Side-chain replacements in a minibinder against an Isoptericola N-acetyltransferase

The target is an N-acetyltransferase from Isoptericola, or possibly one domain of it: MSSPADVDIHHDPEHGRYEARLPAPAGSPDGGAHAIGVLRYHREGDVVVIPSTVVIPEHRGHGVADALVHRALDDIAAAGATVRPDCWFVETWLRRHPDYQYLRWSE

The starting design is a minibinder of 90 residues: DEEREREYLRFIARLQRLYKAIYYGGLEEVYRELLEAKKELEEFFRKNPAKSPEDRREHHDLVELYEFIIEELKRRIERRKRRRRERAAQ

This is the structural model for those sequences.
Amino acid sequence: MSSPADVDIHHDPEHGRYEARLPAPAGSPDGGAHAIGVLRYHREGDVVVIPSTVVIPEHRGHGVADALVHRALDDIAAAGATVRPDCWFVETWLRRHPDYQYLRWSE
Amino acid sequence: DEEREREYLRFIARLQRLYKAIYYGGLEEVYRELLEAKKELEEFFRKNPAKSPEDRREHHDLVELYEFIIEELKRRIERRKRRRRERAAQ
Repeated sequence: MSSPADVDIHHDPEHGRYEARLPAPAGSPDGGAHAIGVLRYHREGDVVVIPSTVVIPEHRGHGVADALVHRALDDIAAAGATVRPDCWFVETWLRRHPDYQYLRWSE
Repeated sequence: DEEREREYLRFIARLQRLYKAIYYGGLEEVYRELLEAKKELEEFFRKNPAKSPEDRREHHDLVELYEFIIEELKRRIERRKRRRRERAAQ
């Protein structure tokens, strides 16, 4: 099973997203890194709302979505913020990682 | 039901094929095709509404995936235009 170690997680705060990127194949006309997955978020005060996490079907099953969520939640923790997981993948991820449950926003 | 599942899988396969085509050039043609495909996908979901919360999530995720790829293509098209302008200015 491939490791996500070859994937670079790029944070684009201007557009509220984290992108999972791979190098372009040799000979590609574009020549640049290619996004293969994205986690989108927005802020409601100090709460980070994550409504979607998607990965190109060809690259699914290799831990890309896990890497996106992990990085985003680490950044949220470092910022002292909380998270509202409006996306099933992130909700499920949090249930499987008890150490991160304290980040959940509560009313 | 089985026919709807086949059509859903065809939209996924179409997305995969078009994303791979990015590596071979023709970005503007692929972009236009993806916009058309997204319109077709949205019409398909309008005619075949989600029957469960699970279906709603799957429909949402596929539309989001099309939007993500379309946005990535827009960025690549802009990068290619910028590089051409920079070369022309040299």

All structures and binding outcomes here are computed predictions, with no experimental measurement behind them.

The starting design serves as the template, the best design so far, on which replacements are made and against which they are judged. Tyr24→Arg, in the binder's first helix, is predicted to weaken binding. An aromatic ring gives way to a flexible, positively charged side chain, but neither version has a reliable position on the target, so contacts cannot explain the loss.

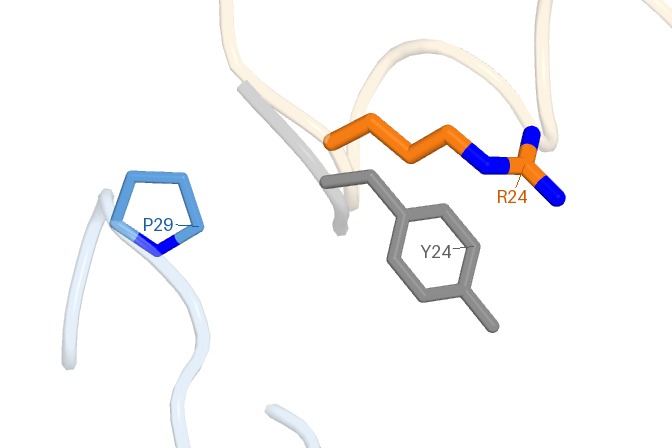
Tyr24→Arg with the target's Pro29, showing the old side chain in gray, the new one in orange and the target in blue. Dashes in these pictures mark polar contacts in a single prediction; the text counts only contacts that most of the models share.

The next design combines Tyr24→Ala with Glu71→Pro in the third helix, and it comes out behind in the prediction. The binding mode remains uncertain. Proline lacks the backbone amide hydrogen that helical hydrogen bonding uses and could disturb the helix, but the two replacements cannot be judged separately.

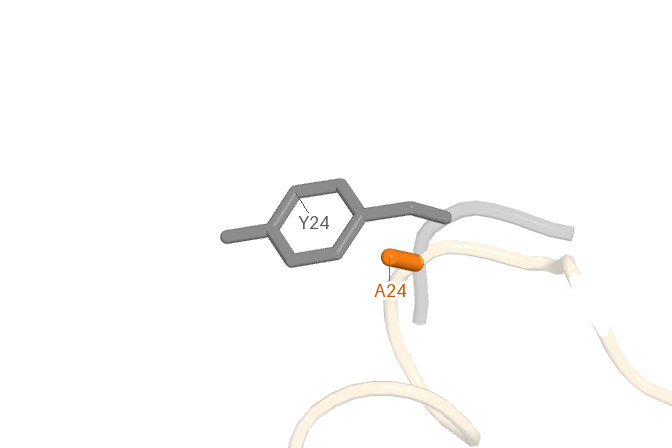
Tyr24→Ala, with the old binder laid onto the new pose and no target residue near enough to draw.

With Ile12→Phe in the first helix, computed binding goes down. The side chain stays hydrophobic while becoming larger and flatter. Neither design docks convincingly, so there is no telling whether the ring is in the way, and Ile12 stays.

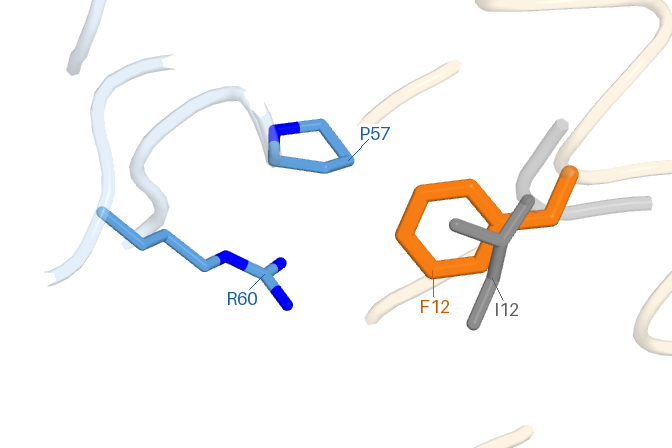
Ile12→Phe with the target's Pro57 and Arg60.

Arg57→Leu, in the third helix, ranks lower than the template. It trades a positive charge for a hydrophobic side chain, and the model still finds no dependable arrangement from which to read a cause.

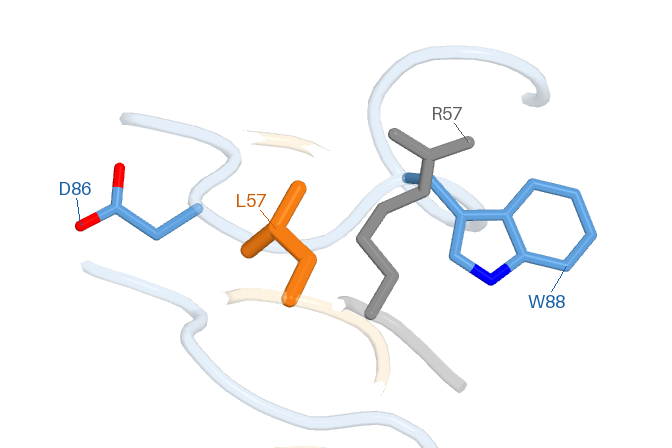
Arg57→Leu with the target's Asp86 and Trp88.

Arg83→Lys, near the end of the third helix, is predicted to be harmless. The charge is conserved and the placement on the target is as uncertain as before. The starting design remains the template.

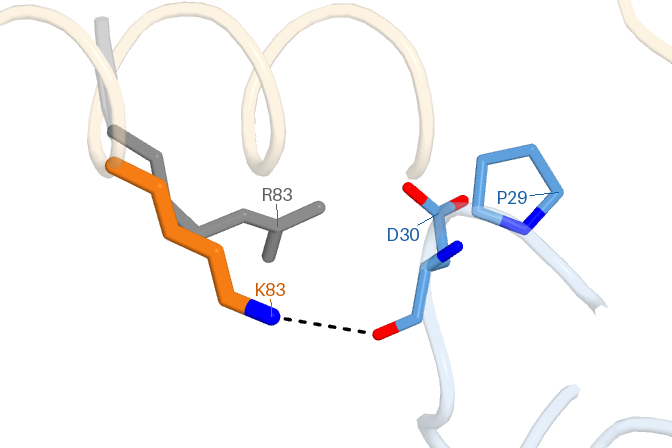
Arg83→Lys with the target's Pro29 and Asp30.

Lys20→Arg, in the first helix, is predicted to strengthen binding. The binder now takes up a well-defined position, with Arg20 forming a salt bridge to Glu58 in a helix of the target. Arginine reaches slightly farther than lysine, and its flat guanidinium group can donate hydrogen bonds to both oxygens of a carboxylate, which may explain why such a conservative change matters. This design becomes the template.

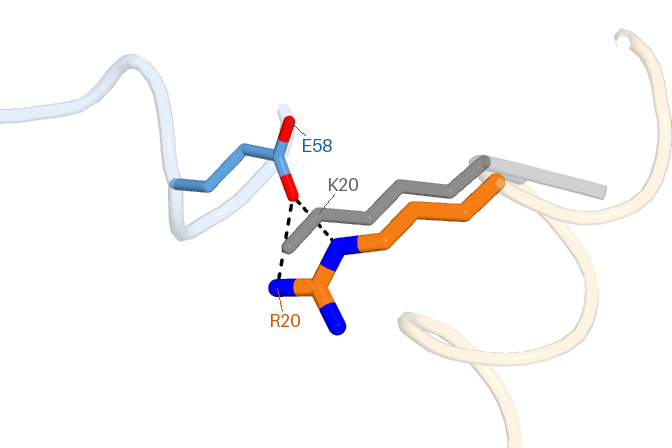
Lys20→Arg with the target's Glu58.

After Arg57→Ile in the third helix, computed binding falls sharply. In the template, the binder's Arg57 rests against the target's Trp88, and with isoleucine the whole complex becomes uncertain. Isoleucine branches close to the backbone and may fit this spot poorly, though there is no reliable structure in which to check. The template keeps Arg57.

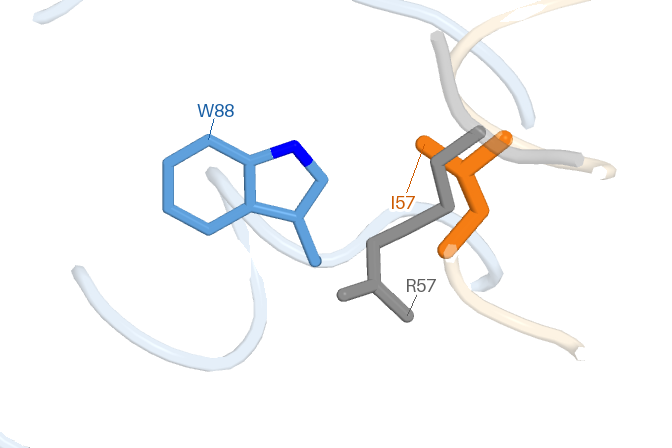
Arg57→Ile with the target's Trp88.

A design pairing Tyr23→Phe in the first helix with Arg57→Pro in the third comes out ahead in the prediction. The binder's Tyr23 lies against the target's Pro25 and His34 and donates or accepts a hydrogen bond with the histidine. Phenylalanine keeps the packing without that bond, suggesting that the ring is the useful part. The binder's new Pro57 only grazes the target's Trp88, while its Tyr19 gains contact with the target's His34. Neither replacement can be credited alone, and both enter the template.

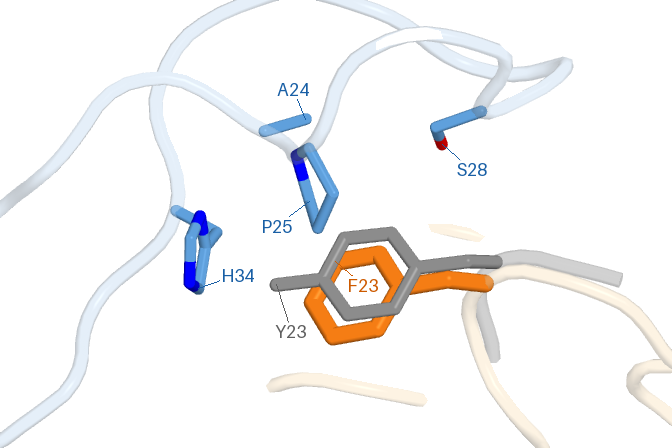
Tyr23→Phe with the target's Ala24, Pro25, Ser28 and His34.

Phe68→Tyr, in the third helix, ranks far lower. The binder's Phe68 sits on a patch formed by the target's strand residues Ala35, Ile36, Gly37 and Val38, together with Ile56. With tyrosine, the model can no longer place the binder with confidence. The added hydroxyl probably finds too little room, or no polar partner to make up for being buried. Phe68 is retained.

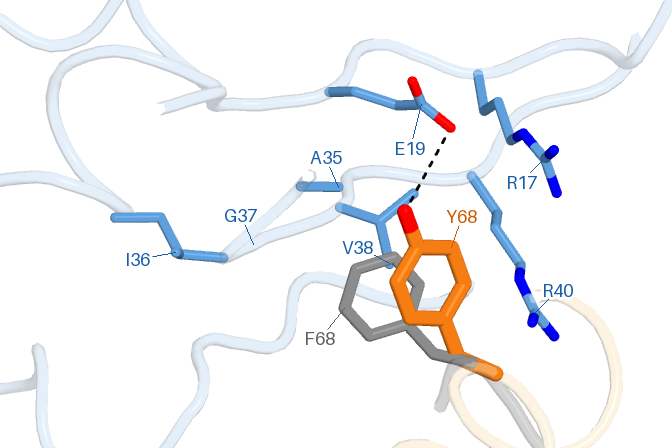
Phe68→Tyr with the target's Arg17, Glu19, Ala35 to Val38 and Arg40.

Glu58→Trp and Arg75→His, both in the third helix, are together predicted to be harmful. The binder's Glu58 rests on the target's Trp88, whereas the bulkier tryptophan finds no lasting partner. The binder's Arg75 forms a salt bridge with the target's Glu19, despite lying near the positive Arg17. Histidine, shorter and mostly neutral, loses the bridge and just brushes Arg17. Either loss could account for the result, and neither replacement is kept.

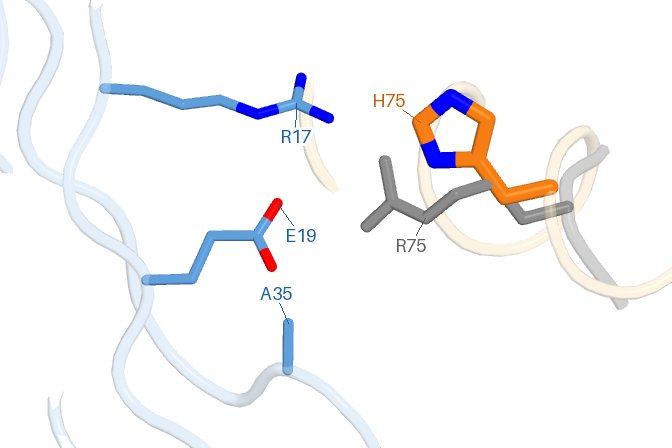
Arg75→His with the target's Arg17, Glu19 and Ala35.

Pro57→Phe, in the binder's third helix, leaves computed binding about where it was. The ring settles against the target's Trp88, which proline hardly reaches. An extra contact, even between aromatic rings, need not improve a prediction, and the template keeps its proline.

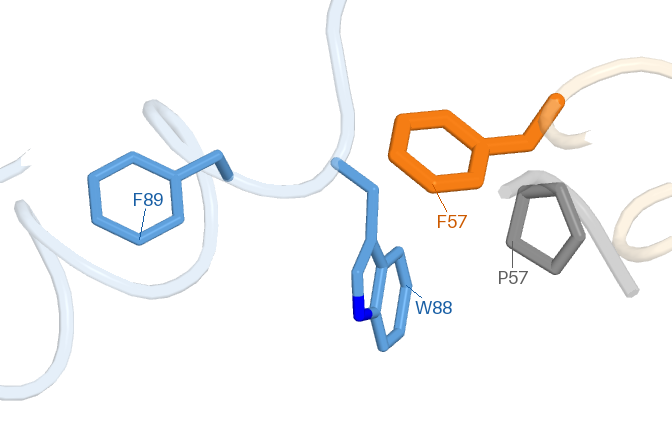
The binder's Pro57→Phe with the target's Trp88 and Phe89.

The design carrying Tyr24→Thr in the first helix ranks level with the template. Tyrosine makes only glancing contact with Pro25 in a target loop, and threonine makes none that persists. The ring seems to contribute little in this binding mode, but with nothing gained, Tyr24 stays.

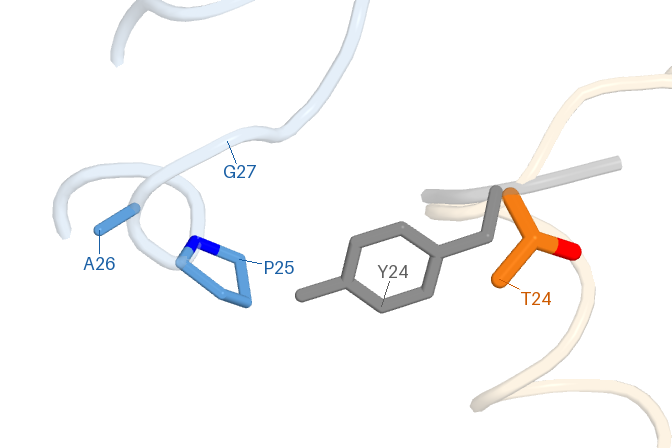
Tyr24→Thr with the target's Pro25, Ala26 and Gly27.

Pro57→Ala in the binder makes no appreciable difference to the prediction. Alanine gives up the faint contact with the target's Trp88, and the template is unchanged. Since proline, phenylalanine and alanine fare alike, packing on Trp88 from this position appears dispensable. That leaves the earlier losses with leucine and isoleucine, made on other templates, without a clear explanation in the contacts.

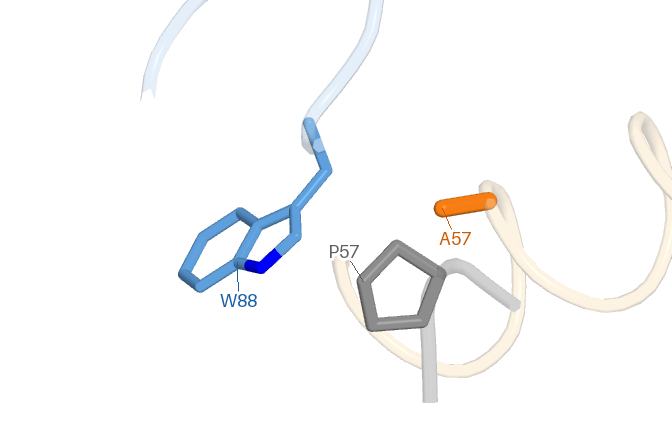
The binder's Pro57→Ala with the target's Trp88.

Gln16→Met in the first helix, combined with Leu65→Gln in the third, is predicted to weaken binding. In the template, Gln16 touches the target's Pro57, and Leu65 nestles against the target's Val54, Val55, Ile56 and Pro57. The new design has no trustworthy docked position. A polar amide on that nonpolar stretch is a plausible cause, although the methionine may share the blame. Both replacements are dropped.

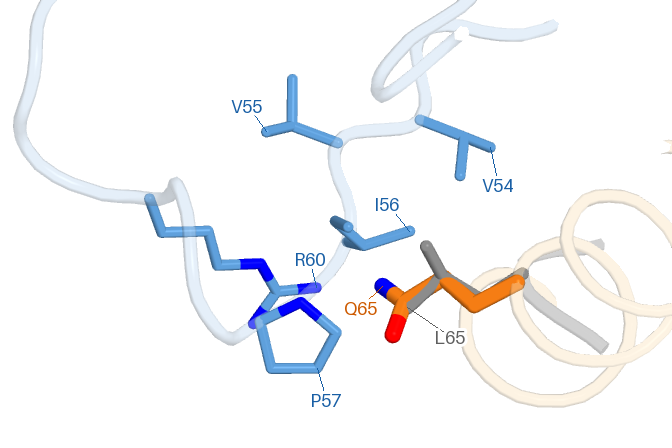
Leu65→Gln with the target's Val54, Val55, Ile56, Pro57 and Arg60.

Phe68→Ser comes out far behind in the prediction. The small, polar serine cannot cover the target's Ala35 to Val38 and Ile56 as the ring does, and the complex loses its defined arrangement. Taken with the tyrosine result, this suggests that the patch needs a large, wholly nonpolar side chain that fits closely. The template keeps Phe68.

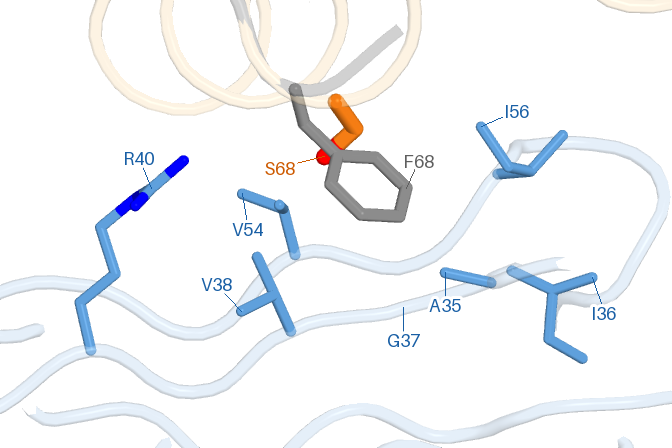
Phe68→Ser, with the variant laid onto the earlier design's pose, beside the target's Ala35 to Val38, Arg40, Val54 and Ile56.

When Tyr24→Ser is combined with Leu65→Phe, computed binding drops steeply. The binder's Tyr24 only skims the target's Pro25, while its Leu65 is well seated on the target's Val54 to Pro57, and the altered binder cannot be reliably placed. Because threonine is tolerated at position 24, suspicion falls on the rigid, bulky ring at 65, although this design does not isolate it. The template stands.

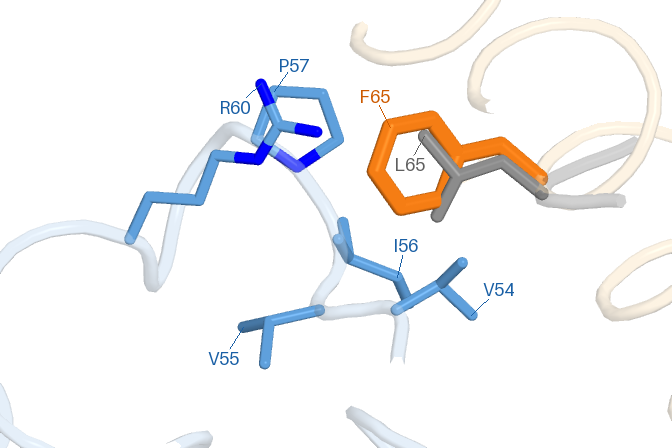
Leu65→Phe with the target's Val54, Val55, Ile56, Pro57 and Arg60.

Arg83→Lys, now made on the current template, ranks about the same. The binder's Arg83 forms a salt bridge with Asp30 in a target loop, and lysine holds no consistent contact. A bridge near the end of a helix, probably exposed to water, may be worth little. The replacement is not adopted.

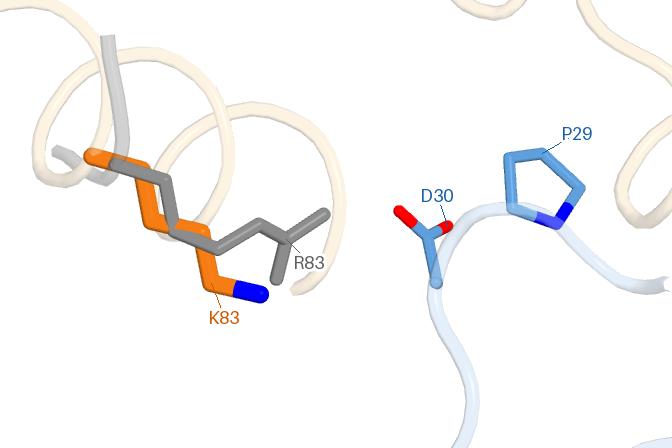
Arg83→Lys on the current template, with the target's Pro29 and Asp30.

Arg83→Gln is predicted to be harmless. It removes the positive charge as well as the bridge to the target's Asp30, supporting the inference that the modelled interface does not depend on this pairing. Arg83 remains in the template.

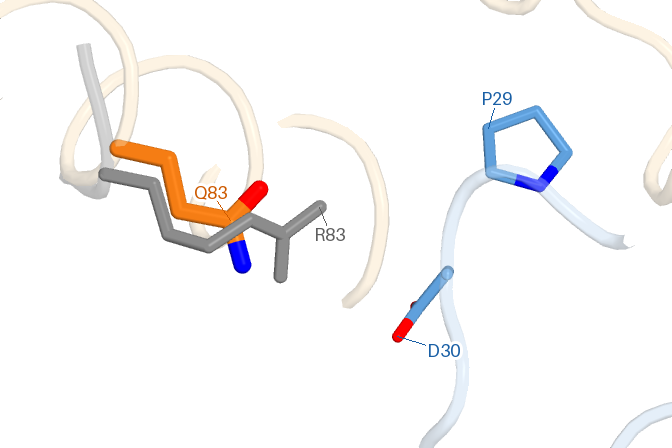
Arg83→Gln with the target's Pro29 and Asp30.

Glu67→Arg, in the third helix, is predicted to strengthen binding greatly. The glutamate has no persistent partner, while the arginine lies against the target's Arg40. Like charges ordinarily repel, but guanidinium groups can stack, particularly with carboxylates nearby. Contacts also shift elsewhere: the binder's Asp61 leaves the target's Val54 and forms a salt bridge with its Arg60, the binder's Glu72 pairs with the target's Arg17, and Phe68 extends its packing to Val54. The binder's Tyr19 loses contact with the target's His34. The gain may come from this resettling, since the arginine pair alone does not readily explain it. The replacement is kept.

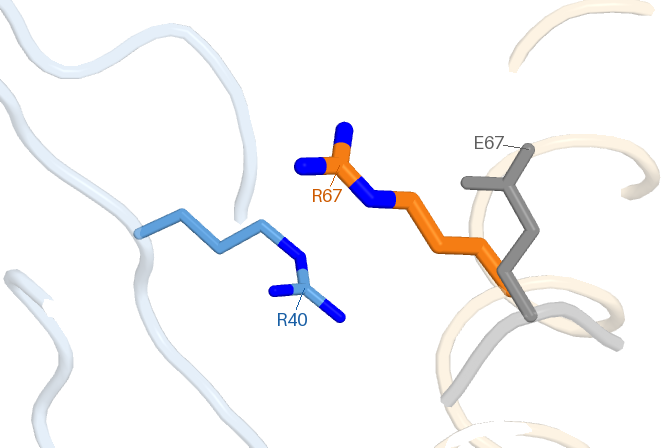
Glu67→Arg with the target's Arg40.

This is the best design overall. It carries Lys20→Arg, Tyr23→Phe, Arg57→Pro and Glu67→Arg, ranks far higher than the starting design, and has a confidently predicted interface.

Its sequence is: DEEREREYLRFIARLQRLYRAIFYGGLEEVYRELLEAKKELEEFFRKNPAKSPEDRPEHHDLVELYRFIIEELKRRIERRKRRRRERAAQ

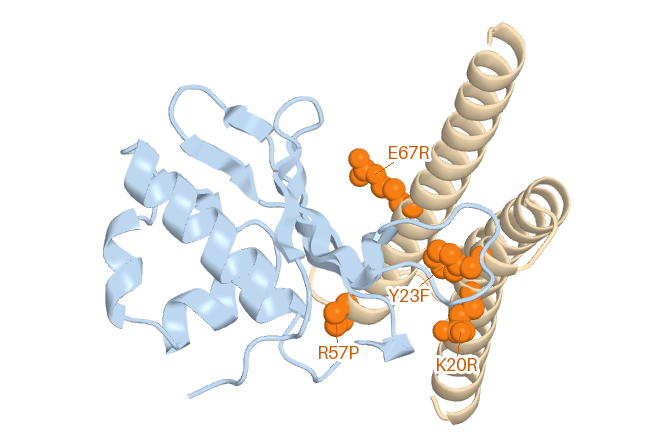
The whole final complex, with the target in pale blue, the binder in pale orange and the side chains that differ from the start as orange spheres.

Against this target, the predictions favor a closely fitted nonpolar center, presented mainly by the binder's third helix. Phe68 covers the target's Ala35 to Val38, Val54 and Ile56, while Leu65 meets Val54, Ile56 and Pro57, and Ile69 adds to the packing on Ile56. Phenylalanine is strongly preferred at 68 over tyrosine or serine. Leucine is the safer choice at 65, though its alternatives appear only in paired replacements. From the first helix, the predictions favor isoleucine over phenylalanine at 12, beside the target's Pro57, and retain an aromatic ring at 23 against the target's Pro25 and His34. The binder's Gln16 and Tyr19 add hydrogen bonds to the target's Glu58 and the backbone of its Ala35, respectively.

Around that center, the predictions favor arginine at binder position 20, facing the target's Glu58, and at 67, beside its Arg40. The binder's acidic residues meet the target's arginines: Asp61 pairs with Arg60, Glu64 with Arg40, Glu71 with Arg17 and Arg40, and Glu72 with Arg17. The binder's Arg75 pairs with the target's Glu19. These acidic residues and Arg75 are never varied alone, so their individual worth is uncertain. The binder's Arg76, Arg80 and Arg83 all reach the target's Asp30, and Arg83 at least is replaceable.

Positions 24, 57 and 83 of the binder offer some freedom, although arginine at 24 and leucine or isoleucine at 57 rank lower on the templates where they are tried. Above all, the predictions argue against putting a polar group or an ill-fitting side chain into the nonpolar center, and against judging a replacement by its own contacts without looking at how the rest of the interface responds.